# Nanobody variants against the FDX-ACB domain of phenylalanine--tRNA ligase

Target sequence: SKFQSSSRDLTIEISNDLTYQKVLFNALSDVKYLKSHKIVDLYLDDNLIKNNTKALTIQFVFNDLEHQLTENEINQEFEKIIKNIKQMKVVIR

Starting nanobody (VHH): QVQLQESGGGLVQPGGSLRLSCAASGFTSGVAQEYWVRQAPEKGLEWVSTILVRNGKTWYKDSVKGRFTVSRDNAKNTLYLQMNSLKPEDAAQYYCAKEVFGDSDDLGYGEEYDYRGQGTQVTVSS

Predicted structure:
């Protein structure tokens, strides 16, 4: 793309037995301009281990092929992601 | 594709020791954590120990603390479980597992996988 990408990071806590893809399967369906997302960090500590959970940091990259995204456009889409995740009762850090 | 092969199980007397190995092969980009679980007959799967790959920090189920040690040999891409002072309740099929984050840089979603081998049997008898 000839336009610049922007990224946002989000840290969630989920069951160690789940993948983030399974958790987010439907959470991203109404999100525009999302180019990619990936895990960038796994965090574990004694409490997370005891609860059979893990903390994952996900990087979301936004871009559009037809215009330069504004901060407001990116923030609106990122807030959709946050809202959808919260509706699934997933803990956000 | 990651393939895992456990070995090192066997028959030991109470108080004995065994060293389990988990050899990994195939594509393993993005390995984040590795762990051992076990399953005794007619029982559920039980977590035993975890190692966090990026810093080597380890955790253990309370009943095995001080007796079991998890470690890695990065050159051989092998995970180990040293089991000392074995008890009858430690008898089980032991599995190693890896949580892997795939590299999907150009076209889509990053991927996360949980791989497990076929297991190795530990029997503790008098």
């Amino acid at each position: 793309s000839k336009f610049q990408s922007s990224s946002r990071d989000l840290t969630i806590e989920i069951s160690n037995d789940l993948t983030y893809q399974k958790v987010l399967f439907n959470a991203l369906s109404d999100v525009k301009y999302l180019k990619s997302h990936k895990i960038v960090d796994l965090y574990l500590d004694d409490n997370l281990i005891k609860n059979n959970t893990k903390a994952l940091t996900i990087q979301f990259v936004f871009n559009d092929l037809e215009h330069q995204l504004t901060e407001n456009e990116i923030n609106q889409e990122f807030e959709k992601i946050i809202k959808n995740i919260k509706q699934m009762k997933v803990v956000i850090r | 594709q990651v393939q895992l092969q456990e070995s090192g199980g066997g028959l030991v007397q109470p108080g004995g020791s065994l060293r389990l190995s988990c050899a990994a092969s195939g594509f393993t980009s993005g390995v984040a954590q590795e762990y051992w679980v076990r399953q005794a007959p007619e029982k559920g799967l039980e977590w035993v120990s975890t190692i966090l790959v990026r810093n080597g920090k380890t955790w253990y189920k309370d009943s095995v603390k001080g007796r079991f040690t998890v470690s890695r040999d990065n050159a051989k891409n092998t995970l180990y479980l040293q089991m000392n002072s074995l008890k009858p309740e430690d008898a089980a099929q032991y599995y190693c597992a890896k949580e892997v984050f795939g590299d999907s840089d150009d076209l889509g979603y990053g991927e996360e996988y949980d791989y497990r081998g076929q297991g190795t049997q530990v029997t503790v008898s008098s």

The target is the FDX-ACB domain of the phenylalanine--tRNA ligase beta subunit from Mycoplasma mycoides subsp. mycoides SC. Its site combines hydrophobic residues in strands (I39, L42, L56), a loop (L44) and a helix (I49) with charged neighbours such as D41, D46 and K54. The nanobody meets it with all three CDR loops and some framework.

Every structure and binding outcome here is a computational prediction, and none comes from an experiment. Residues are numbered sequentially along each chain, not by an antibody scheme. Each mutation is made in the binder and compared with the current lead, the best design so far.

## W59->Y

Can tyrosine stand in for tryptophan in CDR2? The design ranks worse than the start. W59 lies against target L44, D45, D46 and I49 and hydrogen-bonds to D46, whereas the variant cannot be placed reliably. The smaller ring probably covers this surface less well.

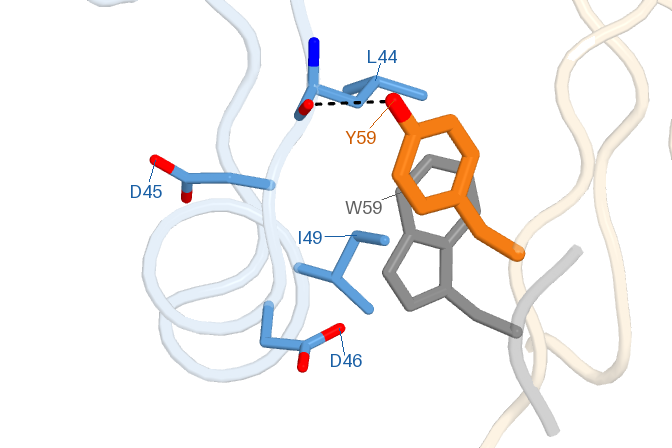
W59->Y beside target L44, D45, D46 and I49, with the old side chain gray, the new one orange and target residues blue. Throughout, dashed lines are the polar contacts of just the one model drawn; some don't hold up in repeat predictions, and the text doesn't count them.

## G108->T

What happens when a CDR3 glycine becomes threonine? The modelled interaction gets weaker. G108 only grazes target H37, and the variant's position is uncertain. A branched side chain may restrict a backbone shape that glycine allows.

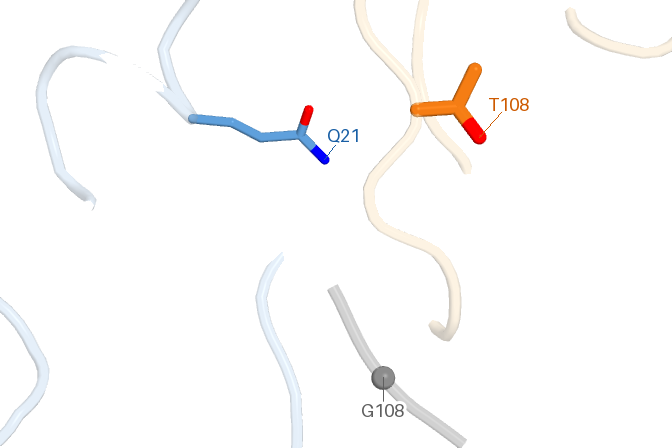
G108->T laid onto the earlier pose, with target Q21.

## Q33->Y

How does tyrosine fare at position 33 of CDR1? This design is a poorer predicted binder. Q33 hydrogen-bonds to target N16 and rests on L42. With tyrosine, no dependable binding arrangement emerges, so the contacts leave the cause open.

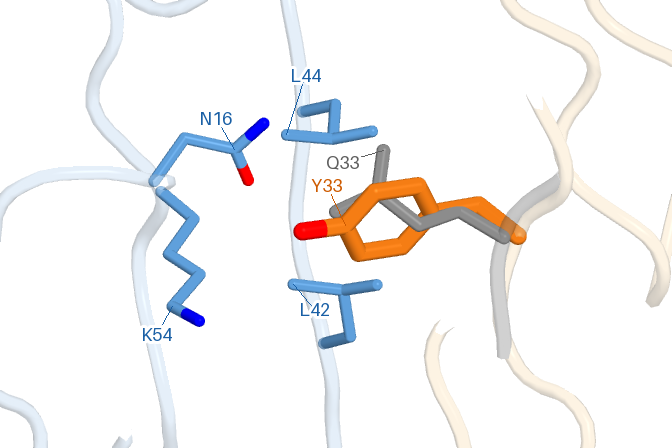
Q33->Y laid onto the earlier pose, with target N16, L42, L44 and K54.

## F101->E

Does glutamate suit position 101 of CDR3? The mutation is computed to be unfavorable. F101 sits on target I39, L42 and L56, while the variant has no well-defined placement. Burying a carboxylate among these hydrophobic side chains would likely cost it its surrounding water with little in return.

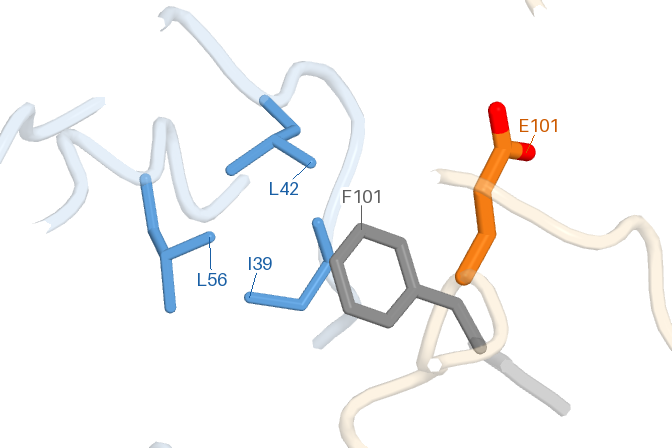
F101->E laid onto the earlier pose, with target I39, L42 and L56.

## V31->L

What does exchanging valine for leucine do in CDR1? The design ranks better and becomes the current lead. V31 has no consistent contact, but L31 reaches target I39, V40 and D41. Its extra carbon appears to close a gap to this strand. The gain comes even though binder E112 loses its salt bridge to target K54.

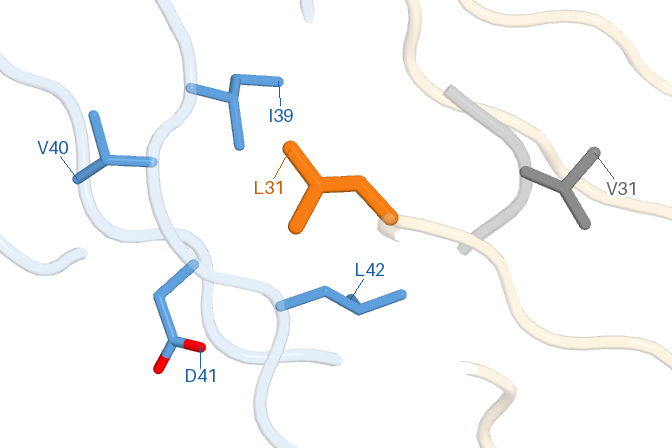
V31->L with target I39, V40, D41 and L42, the old binder laid onto the new pose.

## L52->D

Can aspartate replace leucine in CDR2? The modelled interaction gets far weaker. In the current lead, L52 nestles against target L42 and L44; the variant cannot be positioned with confidence. Those leucines probably need a nonpolar partner, and they offer nothing to offset a charge.

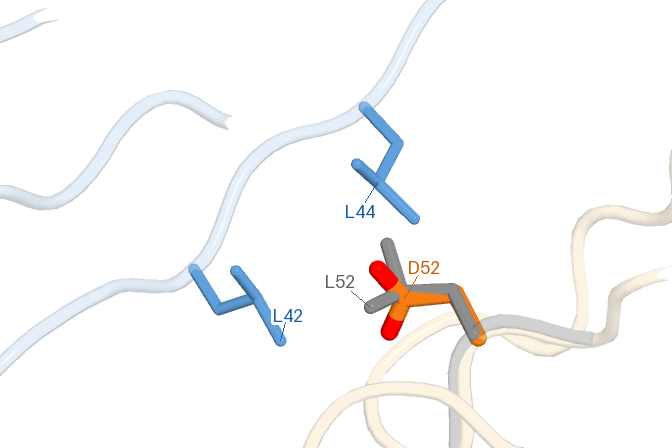
L52->D laid onto the earlier pose, with target L42 and L44.

## W59->G

What if CDR2 position 59 has no side chain? The design ranks far worse. Glycine has nothing to replace the ring that spans target L44, D45, D46 and I49, and the predicted complex is unreliable. Lost packing is the likely cause, perhaps with a looser backbone.

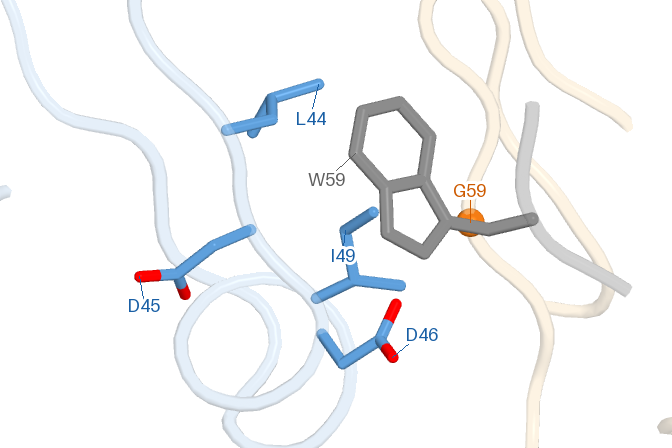
W59->G with target L44, D45, D46 and I49.

## L31->K

How does lysine compare with leucine at CDR1 position 31? It makes a far poorer predicted binder. L31 lies along target I39, V40 and D41. Lysine could in principle pair with D41, but no convincing pose results, suggesting that nonpolar packing matters more here.

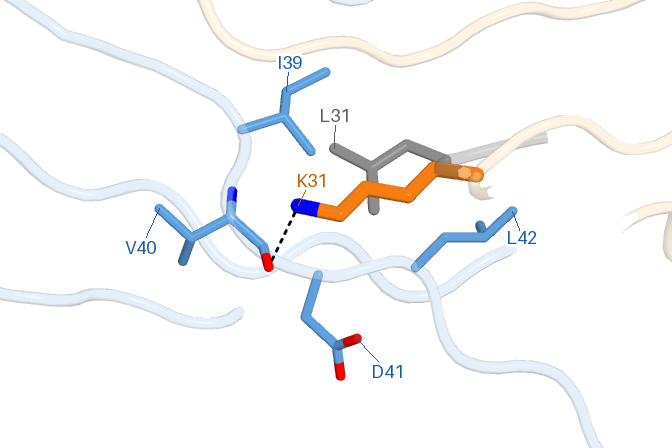
L31->K with target I39, V40, D41 and L42.

## W59->H

Can histidine do the work of the CDR2 tryptophan? The mutation is computed to be strongly unfavorable. Histidine also has a ring and can donate a hydrogen bond, yet the variant's placement is unresolved. It is probably too small to stretch from target L44 to I49 while bonding to D46.

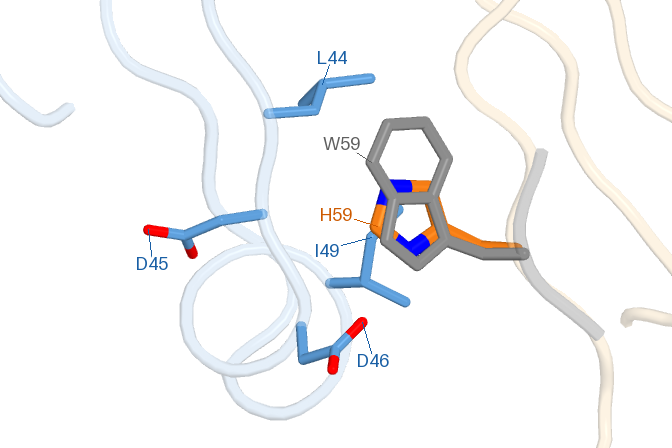
W59->H laid onto the earlier pose, with target L44, D45, D46 and I49.

## F101->D

What does aspartate do at CDR3 position 101? The modelled interaction becomes much weaker. F101 touches target I39, L42, K54 and L56 in the current lead, and the variant yields no trustworthy pose. As with glutamate, the nearby lysine apparently cannot compensate for putting an acid on a hydrophobic patch.

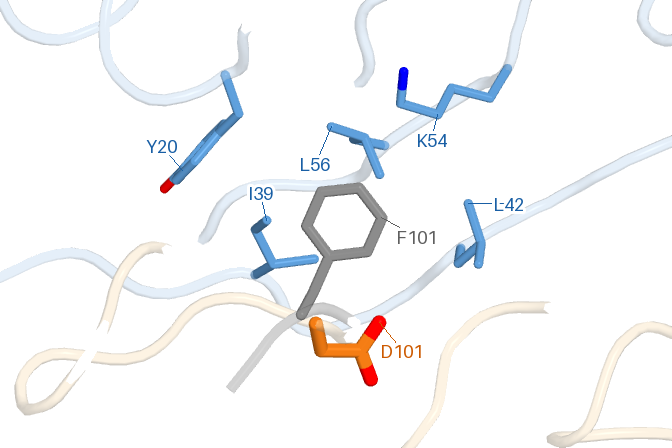
F101->D laid onto the earlier pose, with target Y20, I39, L42, K54 and L56.

## L31->H

Does histidine suit position 31 in CDR1? The design ranks far worse. Leucine's contacts with target I39, V40 and D41 give way to an uncertain arrangement. A flat, polar ring seems a poor substitute for an aliphatic side chain, and L31 stays.

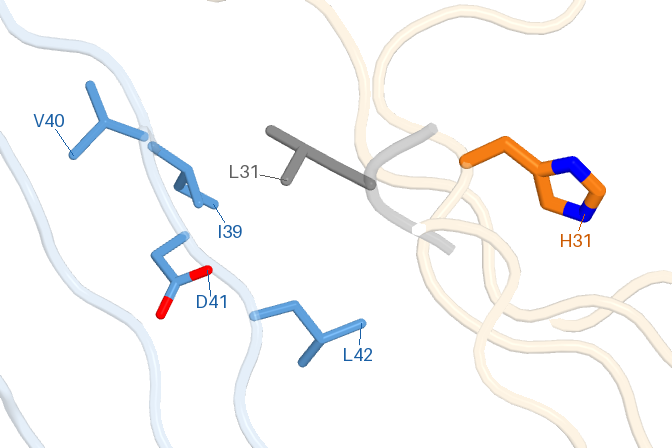
L31->H laid onto the earlier pose, with target I39, V40, D41 and L42.

## E111->S

What follows from shortening a CDR3 glutamate to serine? The design is a better predicted binder and becomes the current lead. E111 only brushes target Q21, and S111 makes equally slight contact with Y20, so the contacts do not explain the gain. Removing a charge from this acidic loop may ease repulsion within it.

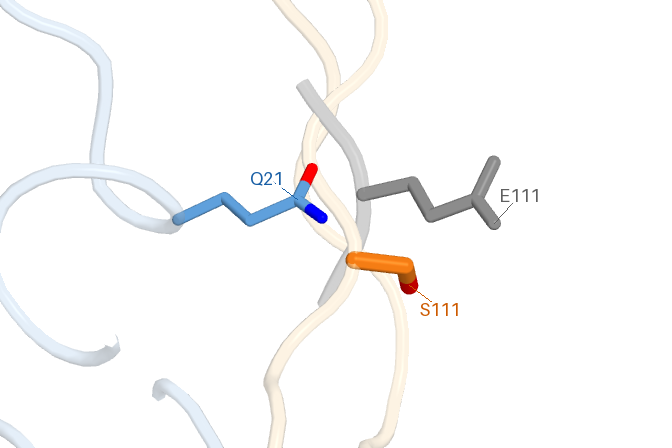
E111->S with target Q21.

## R54->K

Does it matter which basic residue occupies CDR2 position 54? With lysine the modelled interaction gets stronger, and the mutation is carried forward. Binder K54 keeps arginine's salt bridge to target D41 and adds a hydrogen bond to the backbone of L42. Its compact amino group may fit between the two more easily. Elsewhere, binder Y109 gains packing against target H37.

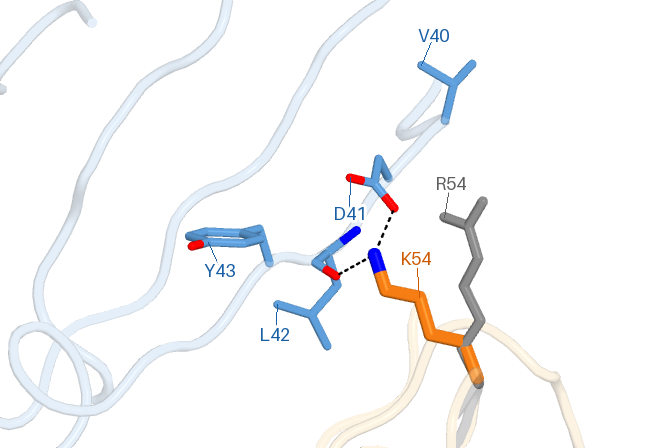
R54->K with target V40, D41, L42 and Y43.

## Q33->F

How does phenylalanine fare at CDR1 position 33? The design ranks about the same, so the current lead keeps Q33. F33 retains contact with target L42 and L44 and trades the hydrogen bond to N16 for packing against target K54 and L56. Binder L31 exchanges target I39 for L42, while binder T50 and L52 lose touch with I49 and L44, respectively.

Gains and losses seem to cancel. Since a ring can fit here, tyrosine's poorer result may reflect its hydroxyl or the different design it is tested in.

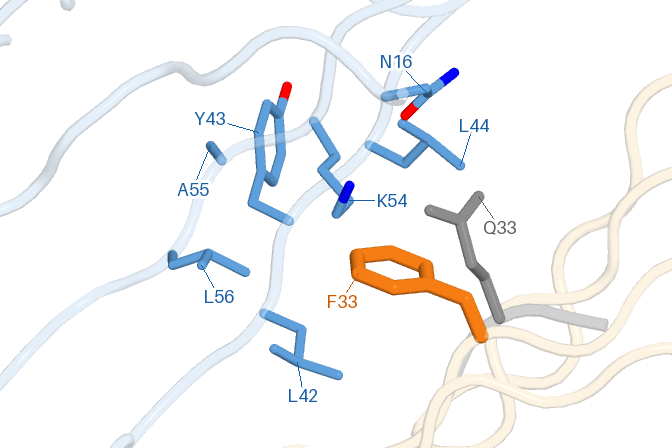
Q33->F with target N16, L42, L44, K54 and L56 among the residues drawn.

## L107->Y

What does tyrosine do in place of leucine in CDR3? The mutation is computed to be favorable and joins the current lead. L107 has no lasting contact, and Y107 only skims target K35. Nearby, however, binder D103 gains a salt bridge to target K38, and binder S104 a hydrogen bond to the backbone of H37. The benefit may therefore be indirect, through the shape of the loop.

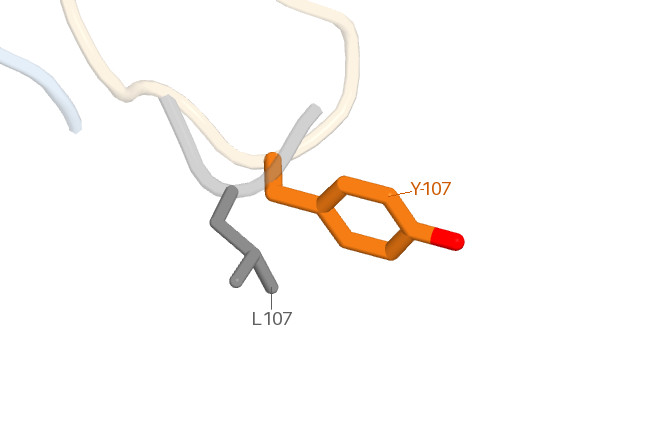
L107->Y, with no target residue close enough to be drawn.

## E112->P

Can CDR3 take a proline at position 112? The design ranks worse. E112 rests against target T19 and Y20 and hydrogen-bonds to the Y20 backbone. P112 instead meets target N16 and D17 in a shifted pose. Target H37 loses its backbone hydrogen bonds with binder G108 and G110, along with its packing against Y109. Proline's rigidity, or the missing glutamate anchor, may pull the loop off this strand.

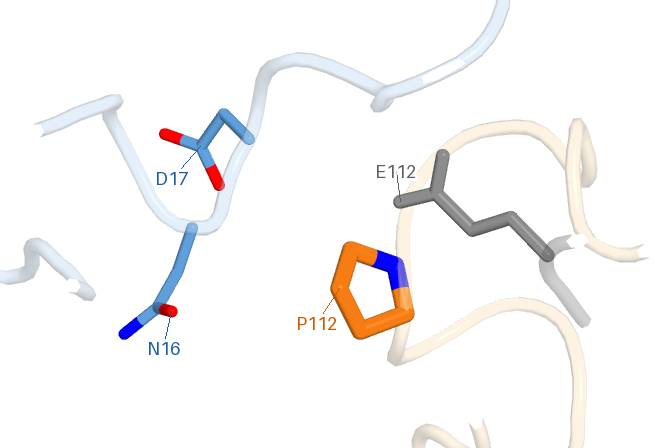
E112->P with target N16 and D17, the old binder laid onto the new pose.

## W59->Y in the current lead

How does tyrosine at CDR2 position 59 behave in this changed background? It gives a far poorer predicted binder. Y59 still touches target L44, D45 and I49 and hydrogen-bonds to the L44 backbone, but tryptophan's packing and hydrogen bond with D46 are gone. Binder Q33 also loses target N16 and L44, and binder T50 loses I49. Tryptophan thus appears to support contacts beyond its own.

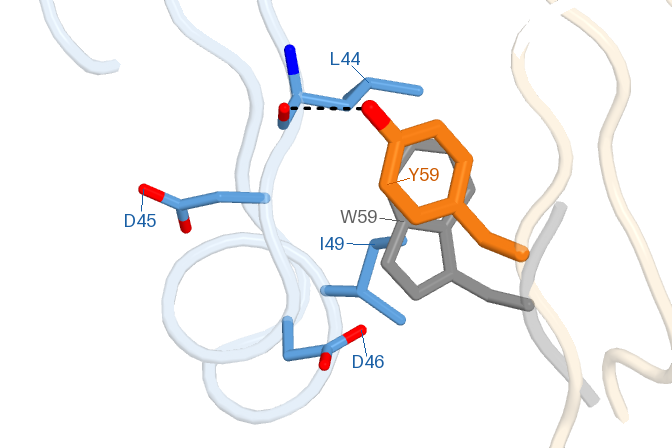
W59->Y with target L44, D45, D46 and I49.

## F101->S

Does a small, uncharged residue suit CDR3 position 101? The modelled interaction gets far weaker. Serine removes the ring that covers target I39, L42 and L56, and the variant cannot be placed reliably. Taken with the two acids, this suggests that losing hydrophobic bulk is costly even without adding a charge.

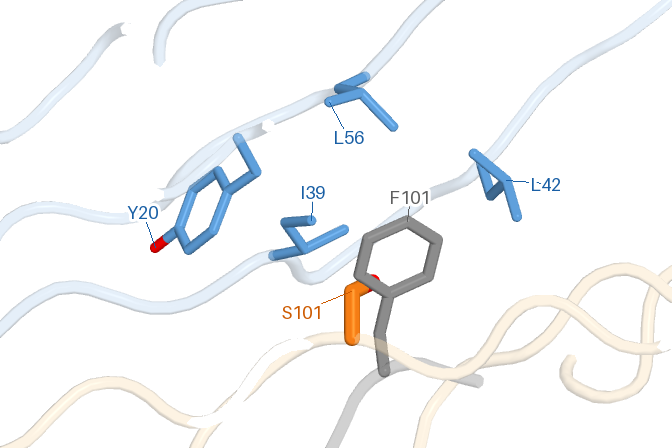
F101->S with target Y20, I39, L42 and L56.

## The overall best design

The best design carries V31->L, R54->K, L107->Y and E111->S. It ranks far better than the start, and its interface is predicted with confidence.

Its sequence: QVQLQESGGGLVQPGGSLRLSCAASGFTSGLAQEYWVRQAPEKGLEWVSTILVKNGKTWYKDSVKGRFTVSRDNAKNTLYLQMNSLKPEDAAQYYCAKEVFGDSDDYGYGSEYDYRGQGTQVTVSS

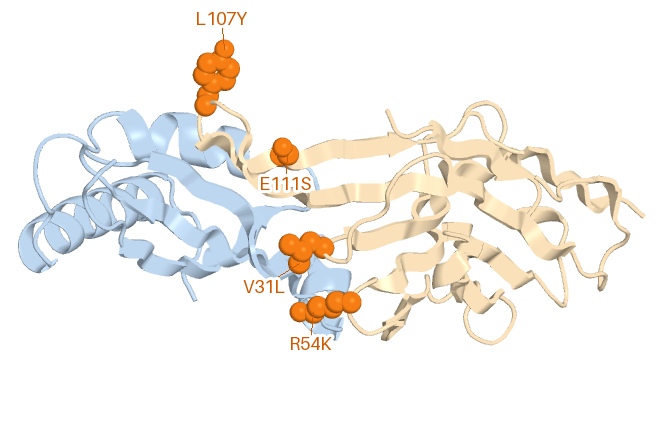
The whole final complex, with the target pale blue, the binder pale orange and side chains that differ from the start as orange spheres.

## What this target wants from a binder

The predictions favor generous hydrophobic cover. Binder F101 sits on target I39, L42 and L56, binder L52 on L42 and L44, and binder W59 spans L44, D45, D46 and I49 while hydrogen-bonding to D46. At binder position 31, leucine reaches target V40 and D41 where valine falls short.

Around this core, they favor well-placed polar groups. Binder K54 pairs with target D41, binder E99 with target K54, and binder D103 with target K38. In CDR3, G108 and G110 bond backbone to backbone with target H37, and E112 holds the backbone of target Y20. Tyrosine at 107 and serine at 111 are preferred despite little direct contact, while position 33 accepts glutamine or phenylalanine.

The predictions disfavor smaller residues at binder position 59, the polar or charged replacements tried at 31, 52 and 101, tyrosine at 33, threonine at 108 and proline at 112.